# A minibinder sheet against a bacterial VOC domain

A histidine on a helix, flanked by small alanine side chains, marked the binding site on this VOC domain-containing protein from Alphaproteobacteria. A 65-residue minibinder faced it with four strands. All structures and binding effects here were plausible estimates from structure prediction, not measurements.

Target sequence: MYLFRHVMVGANDLDESKKFYDAILGVLGLPAGVNEGNKCRWLGEGGQFLIKLPIDGESATHANGGTIGFECSSTAMVHAWYAAGMSNGGTCITPPELSDRGVYKLFLAYIRDPVGNKLNASHKLPE

Starting binder: GLELVDAASVPAKDSDGNDITYYIYYYRLKDKPYLEIDIVVKEKDGKYKIASVNAEIVKKDYKYN

Modelled complex:
Amino acid sequence: MYLFRHVMVGANDLDESKKFYDAILGVLGLPAGVNEGNKCRWLGEGGQFLIKLPIDGESATHANGGTIGFECSSTAMVHAWYAAGMSNGGTCITPPELSDRGVYKLFLAYIRDPVGNKLNASHKLPE
Amino acid sequence: GLELVDAASVPAKDSDGNDITYYIYYYRLKDKPYLEIDIVVKEKDGKYKIASVNAEIVKKDYKYN
């Protein structure tokens, strides 16, 4: 069972946001998203990620305090994810670093997408 | 000086489905304990560009994967 059927965030410029998400999700092994007119869709093994022009025609916003976390299979993948985002319209919150959570350690990075949604990529390290 | 202590590669794709490879080069500073410089290089069609440069303080025996 997968936790999410889908996650969707807003976009103001579909091409700009698609370029960003193609890059970071491509590092995670997903093919380029499908443009469906007012939204783009990426298919994972379990669940989907989407970006959409808001239906009310207003500017997309991002949730204060919201974060979407992506699973990485290695520290190298976190590095690549971060580099892909920064090269394609993302902005830095936390560059790749080790984060000690007491009983486990994460290697992680945080960036914002083009509209300001906060994103995380992390890899849980062995003890 | 900088000493290369490890390297890795991560395959990816761009929006057009073209193959991209990210190479991660891990360097340690010989004169400072456990300071690490990580350089990410993007390769596409035989062309290479630095994609990011990051620094962190790490323990000596930390392993990368």

Binder residues Ile24, Tyr26, Asp38 and Val40 surrounded that histidine, target His79. Each mutant was built from, and compared with, the best binder so far, called the template.

## The helical face and the binder's tail

The mutant combining p.Val10Lys, p.Asp38Asn and p.Tyr62Trp was predicted to impair binding severely. No reliable pose emerged. In the template, Val10 on strand 1 lay against target Ala76, Met77 and Ala80, Asp38 on strand 3 against His79, and loop residue Tyr62 against Leu125. A charged lysine may have suited the nonpolar patch poorly.

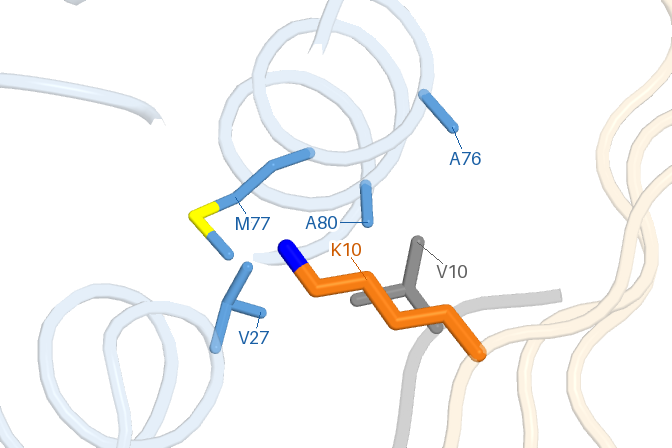
The p.Val10Lys mutation overlaid on the template pose, with the old side chain gray, the new one orange, and target Val27, Ala76, Met77 and Ala80 blue. The close-ups each come from a single predicted structure, whose polar contacts are dashed; only those that persist from model to model count as bonds in the text.

Together, p.Ser15Glu, p.Asn54Thr and p.Asn65Gln were computed to be highly unfavorable. The model could not place this mutant with confidence. Loop residue Ser15 had hydrogen-bonded to target Asp22, which a glutamate might repel. Asn54 on strand 4 had only grazed the target, while the terminal Asn65 had hydrogen-bonded to target Thr75, Ala76 and His123.

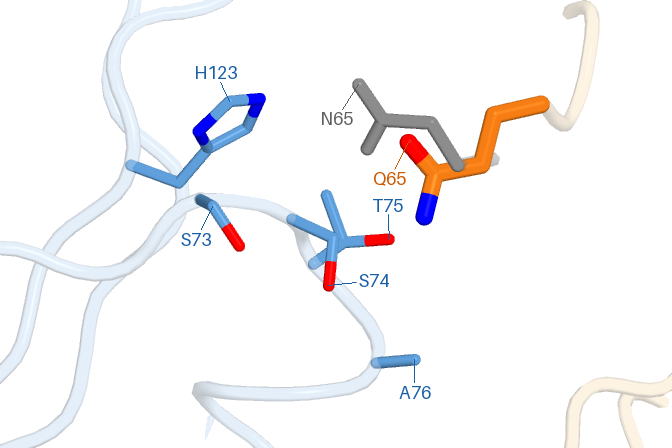
The p.Asn65Gln mutation overlaid on the template pose, near target Ser74, Thr75, Ala76 and His123.

## Strand 4 and the target's strands

Predicted binding was essentially unchanged by p.Asp38Gly, p.Asn54Gln and p.Glu56Asp. Gly38 lost most of the contact with target His79, while Gln54 settled against Pro96. On strand 4, Asp56 hydrogen-bonded to the backbone of target Leu98 but approached the similarly charged Glu97. Gains and losses may have canceled, and the template was kept.

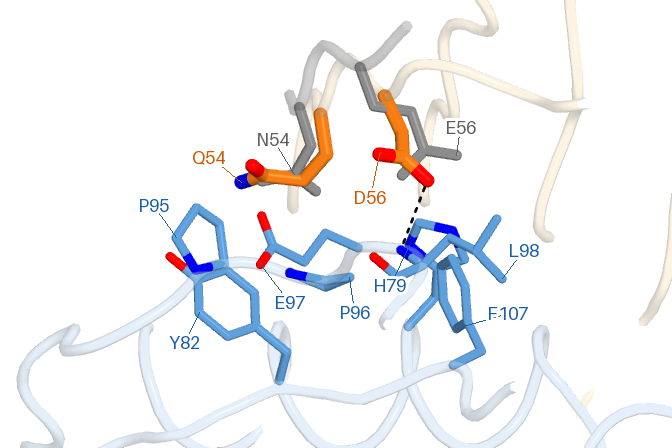
The p.Glu56Asp and p.Asn54Gln mutations near target Pro96, Glu97, Leu98 and Phe107.

The combination of p.Ala8Asp, p.Glu56Leu and p.Asn65Gln was predicted to improve binding greatly. Glu56 had only brushed the target, whereas Leu56 packed against Glu97 and Phe107, plausibly replacing an ill-suited charge with useful nonpolar surface. Asp8 on strand 1 made closer contact with target Ala76. Gln65 gave up the tail's hydrogen bonds, while binder Tyr26 formed its own to target Thr75 and the Ala76 backbone.

All three mutations entered the template. Since Gln65 was tolerated here, it was unlikely to explain the earlier setback alone.

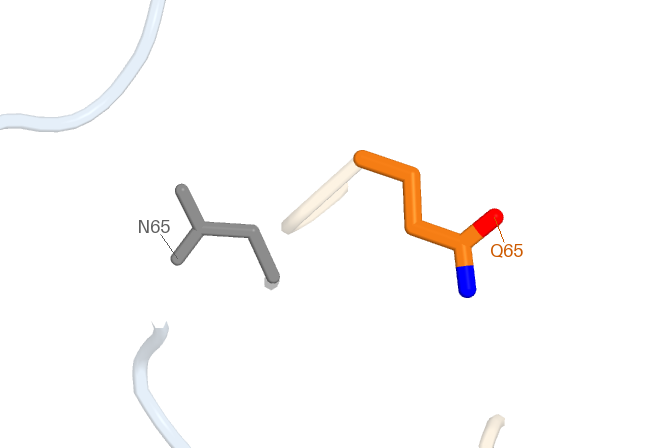
The p.Asn65Gln mutation, with the old binder overlaid on the new pose and no target residue close enough to draw.

## The sheet over the helices

A large predicted impairment followed p.Ser15Ala, p.Ile24Phe and p.Lys59Glu. The binding pose became uncertain. Ser15 had rested on target Lys19, and loop residue Lys59 had been near the similarly charged Lys105. Ile24 on strand 2 had fitted against target Ala76 and His79, where a phenyl ring may have been too bulky.

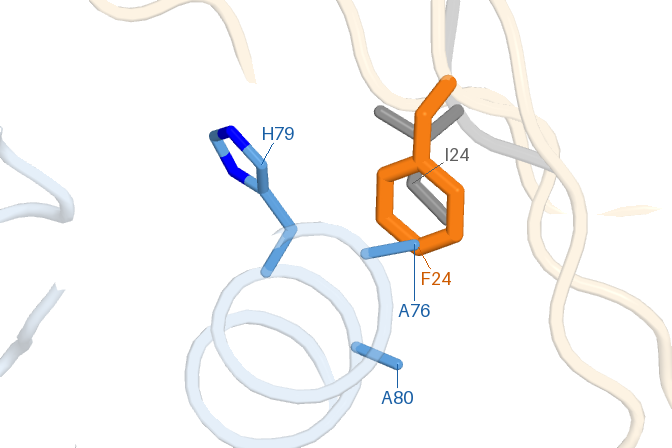
The p.Ile24Phe mutation near target Ala76, His79 and Ala80.

The mutant carrying p.Ala12Gly, p.Tyr22Phe and p.Asp38Asn was computed to be strongly unfavorable. Gly12 on strand 1 lacked the methyl group that had packed on target Val27. Phe22 on strand 2 kept tyrosine's contacts with target Val27, Ala80 and Ala84. Binder residues 38 and 54 both lost the hydrogen bonds to target His79 that they made in this template, which may have contributed.

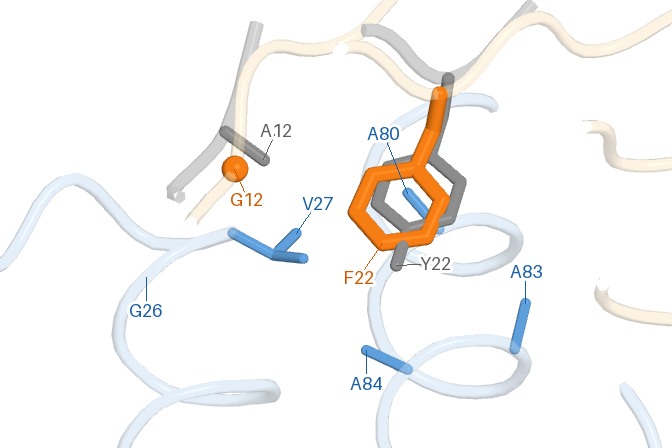
The p.Tyr22Phe and p.Ala12Gly mutations near target Gly26, Val27, Ala80 and Ala84.

With p.Lys13Glu, p.Ala51Gly and p.Leu56Ile, predicted binding stayed level. Position 13 on strand 1 lost its backbone hydrogen bond to target Gly26, and position 51 on strand 4 still only skimmed Ala83. Ile56 left target Glu97 but stayed on Phe107, suggesting that another hydrophobic side chain could serve there. The template was retained.

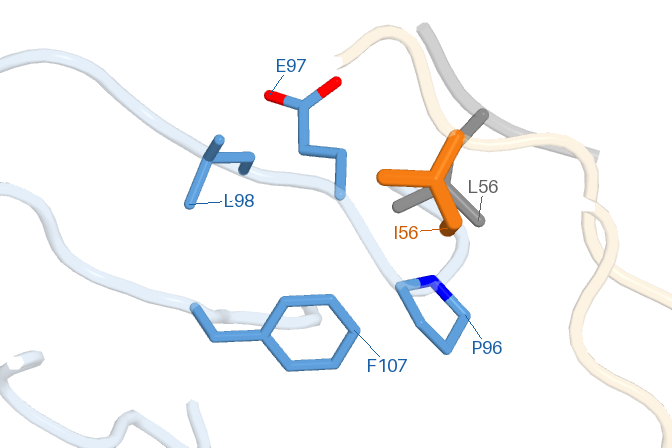
The p.Leu56Ile mutation near target Glu97, Leu98 and Phe107.

Introducing p.Tyr22His, p.Asp38Gln and p.Gln65Ile was predicted to impair binding sharply. No dependable pose remained. Histidine offered a smaller, more polar ring to the nonpolar patch beneath Tyr22, and the longer glutamine may have disturbed the hydrogen bond from position 38 to target His79. Gln65 had no stable contact to lose.

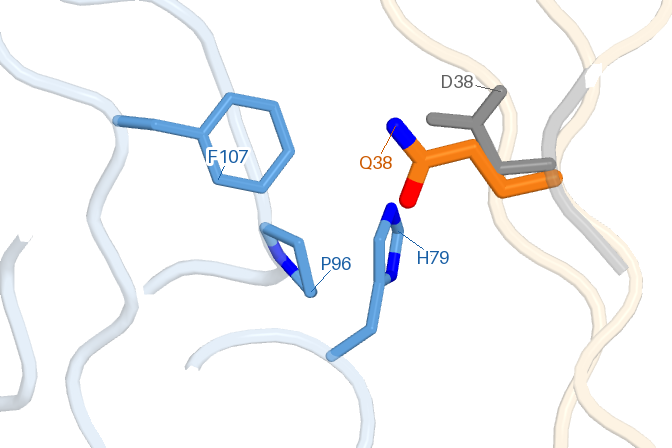
The p.Asp38Gln mutation overlaid on the template pose, near target His79, Pro96 and Phe107.

The set p.Val10Trp, p.Ser15Trp and p.Asn54Leu was computed to be very unfavorable. The complex could not be modeled confidently. Tryptophans may have crowded the places where Val10 met target Ala76 and Ala80 and where Ser15 met Lys19. Leucine also could not reproduce the side-chain hydrogen bond between Asn54 and target His79.

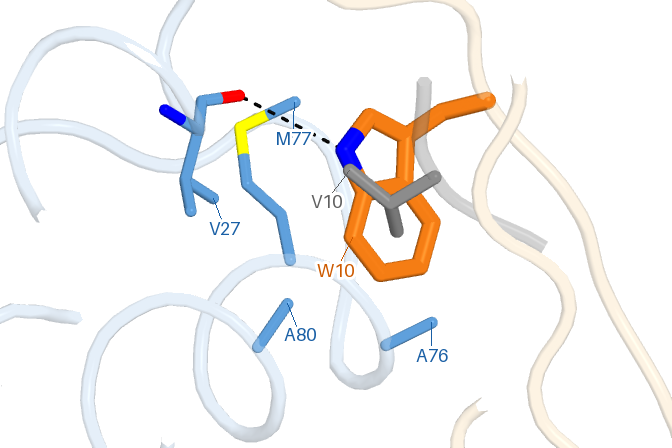
The p.Val10Trp mutation near target Val27, Ala76, Met77 and Ala80.

The mutations p.Pro11Thr, p.Ala12His and p.Val40Thr were computed to be roughly neutral. Position 11 on strand 1 lost its faint contact, but His12 packed on target Gly26 and Val27 and hydrogen-bonded to the Gly26 backbone. This may have offset the looser fit of the more polar Thr40, on strand 3, against target His79. None was carried forward.

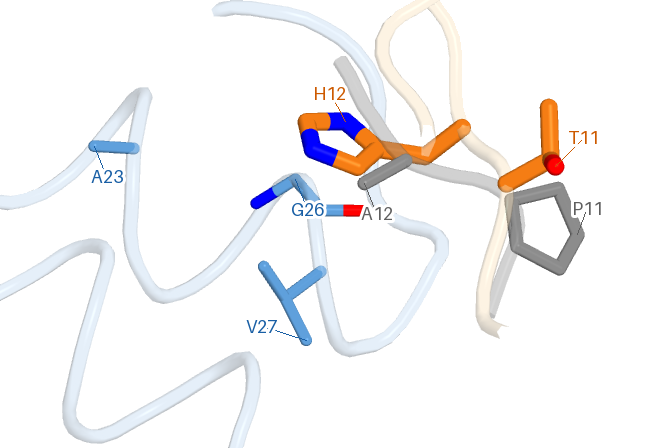
The p.Ala12His and p.Pro11Thr mutations near target Ala23, Gly26 and Val27.

## The histidine and its neighbors

Combining p.Ile24Met, p.Asp38Ala and p.Leu56Asp was predicted to impair binding substantially. Met24 kept isoleucine's partners, but Ala38 lost the hydrogen bond to target His79, and binder Tyr26 lost its bonds to Thr75 and Ala76. Asp56 reached the target Leu98 backbone but abandoned Phe107 and brought negative charge beside Glu97. Aspartate had been tolerated in place of glutamate, but here it displaced a well-packed leucine.

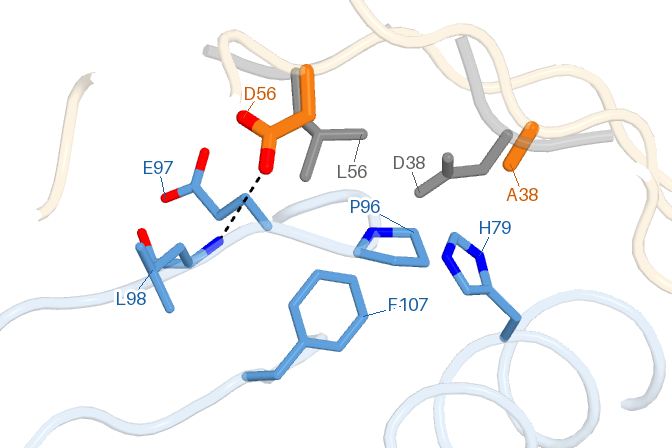
The p.Leu56Asp and p.Asp38Ala mutations near target His79, Glu97, Leu98 and Phe107.

The mutant with p.Asp6Lys, p.Ile20Val and p.Asn54Thr was predicted to improve binding. Lys6 on strand 1 just reached target Thr75, and position 20 on strand 2 still made no lasting contact. Thr54 stayed on target Pro96 but lost asparagine's packing and hydrogen bond with His79. Binder Tyr26 gained packing on target Thr75, while Tyr22 left Val27. These contacts did not clearly explain the gain.

This mutant became the template. With Thr54 and Gln65 both accepted, suspicion for their earlier setback fell on the accompanying p.Ser15Glu.

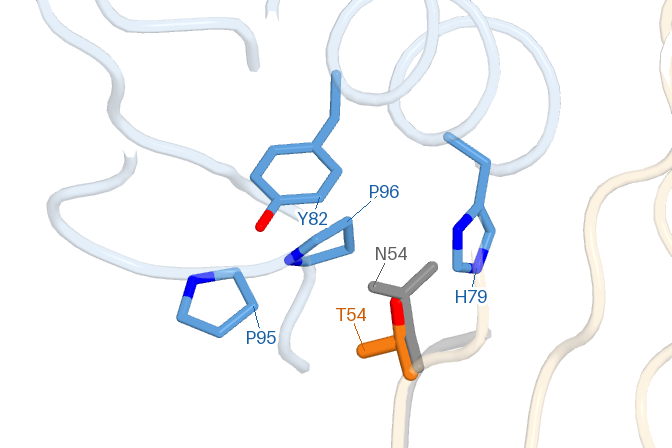
The p.Asn54Thr mutation near target His79, Tyr82, Pro95 and Pro96.

## The end of strand 4 and its loop

The neighboring mutations p.Ile57Val, p.Val58Pro and p.Lys59Glu were computed to be unfavorable. Lys59 had formed a salt bridge with target Asp100 in this template, and Glu59 paired with Lys105 instead. Positions 57 and 58, where the strand became a loop, lost their light contact with target Leu98. Binder Tyr62 also left Leu98, and Leu56 left Glu97, perhaps because proline constrained the backbone.

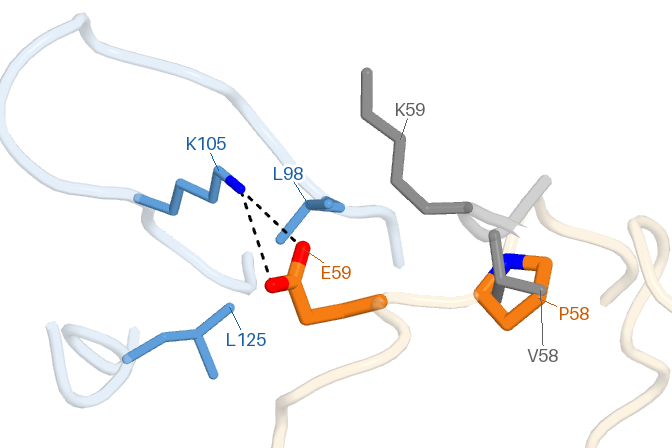
The p.Lys59Glu and p.Val58Pro mutations near target Leu98, Lys105 and Leu125, with the old binder overlaid on the new pose.

Little change in binding was predicted for p.Ala51Val, p.Thr54Asn and p.Leu56Phe. Val51 remained at the margin of target Ala83, and Asn54 sat on Pro96 as threonine had. Phe56 added target Leu98 to leucine's partners, so this spot apparently had room for an aromatic ring. The template stayed in place.

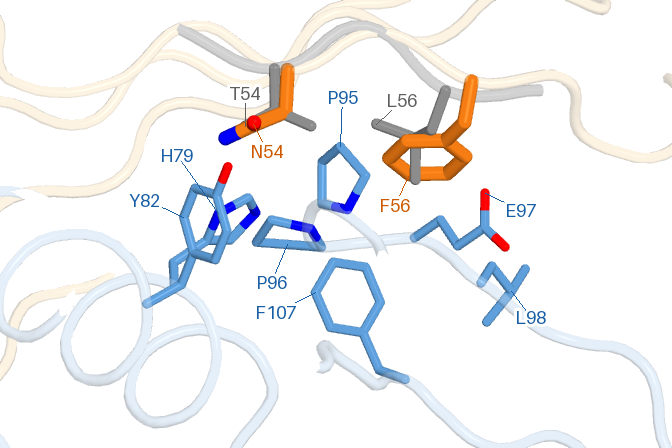
The p.Leu56Phe and p.Thr54Asn mutations near target Pro96, Glu97, Leu98 and Phe107.

## Strands 1 and 2 and the nonpolar patch

The mutant bearing p.Ala12Met, p.Ile24Val and p.Lys59Arg matched the template in predicted binding and did not replace it. Met12 covered target Gly26 as well as Val27, although binder Lys13 lost its backbone bond to Gly26. The other mutations were conservative: Val24 still packed on target Ala76 and His79, and Arg59 preserved the salt bridge to Asp100.

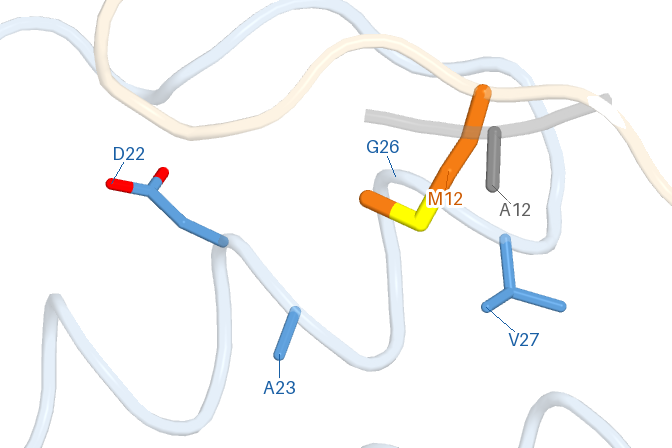
The p.Ala12Met mutation near target Asp22, Ala23, Gly26 and Val27.

Taken together, p.Val10Phe, p.Tyr22Ile and p.Tyr64Gln were predicted to impair binding greatly. Phe10 extended onto target Val27 and Met77, Ile22 traded Ala80 for Val27, and Gln64 in the tail lost tyrosine's slight contacts. The pose shifted, with binder Ile24 leaving target His79 and Tyr26 losing its bond to Thr75. Extra bulk at position 10 may have pushed the sheet out of place.

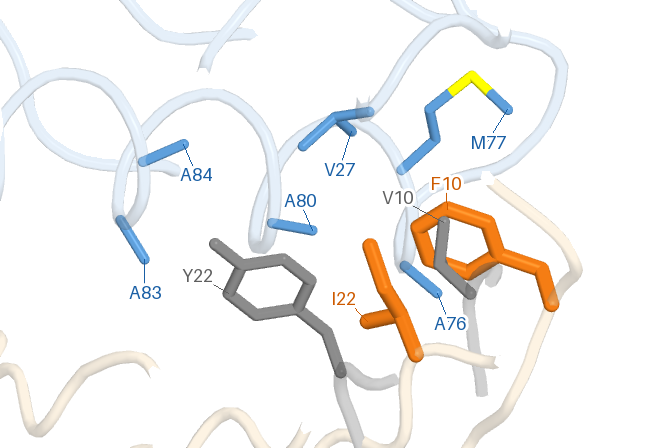
The p.Val10Phe and p.Tyr22Ile mutations near target Val27, Ala76, Met77 and Ala80.

The combination p.Tyr22Phe, p.Leu56Lys and p.Gln65Ala was computed to be highly unfavorable. Phe22 added target Val27 and Ala84 to its contact with Ala80, so lost packing there was not an explanation. Lys56 stayed on target Phe107 but formed no salt bridge with Glu97, possibly leaving its charge uncompensated. Ala65 lost glutamine's contact with target Pro126, and binder residues Tyr26, Thr54 and Tyr62 also lost packing.

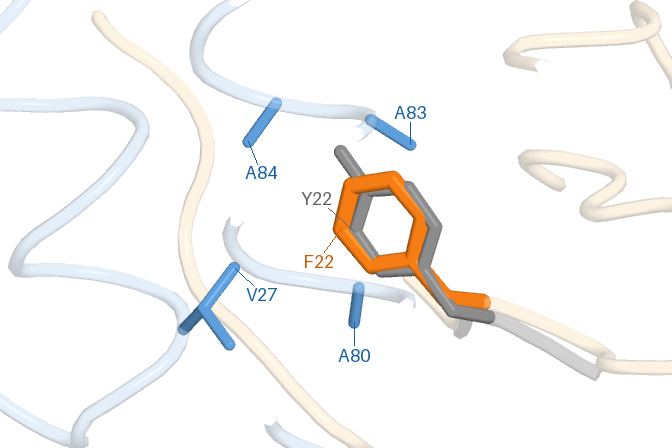
The p.Tyr22Phe mutation near target Val27, Ala80, Ala83 and Ala84.

## The complete interface

The best design carried p.Asp6Lys, p.Ala8Asp, p.Ile20Val, p.Asn54Thr, p.Glu56Leu and p.Asn65Gln. It was predicted to bind far better than the starting binder, with a confidently modeled interface.

Final binder: GLELVKADSVPAKDSDGNDVTYYIYYYRLKDKPYLEIDIVVKEKDGKYKIASVTALIVKKDYKYQ

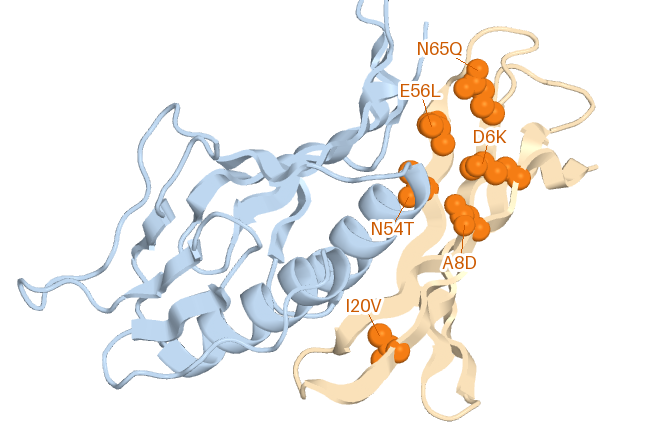
The final complex, with the target pale blue, the binder pale orange, and side chains that differ from the start as orange spheres.

Because mutations always came in groups, preferences at single positions remained inferences. On the target's helices, the predictions favored compact, branched side chains at binder positions 10 and 24, against Ala76, Ala80 and His79. They also favored keeping binder Tyr22 over target Ala80, Tyr26 bonded to Thr75 and Ala76, and Ser15 beside Lys19. Binder Asp38 and Val40 completed the contacts around target His79. Glycine was tolerated at position 38 in the starting binder, but every mutant that replaced Asp38 after it had gained its hydrogen bond fared much worse.

On the target's strands, the predictions favored leucine, isoleucine or phenylalanine at binder position 56 against Phe107, and lysine or arginine at 59 opposite Asp100. Position 54 accepted threonine or asparagine against target Pro96, and position 12 accepted alanine, histidine or methionine against Val27. The changes the predictions argued against were charge at 56, bulk or charge at 10, an aromatic ring at 24, and the tested replacements of Ser15 and Tyr22.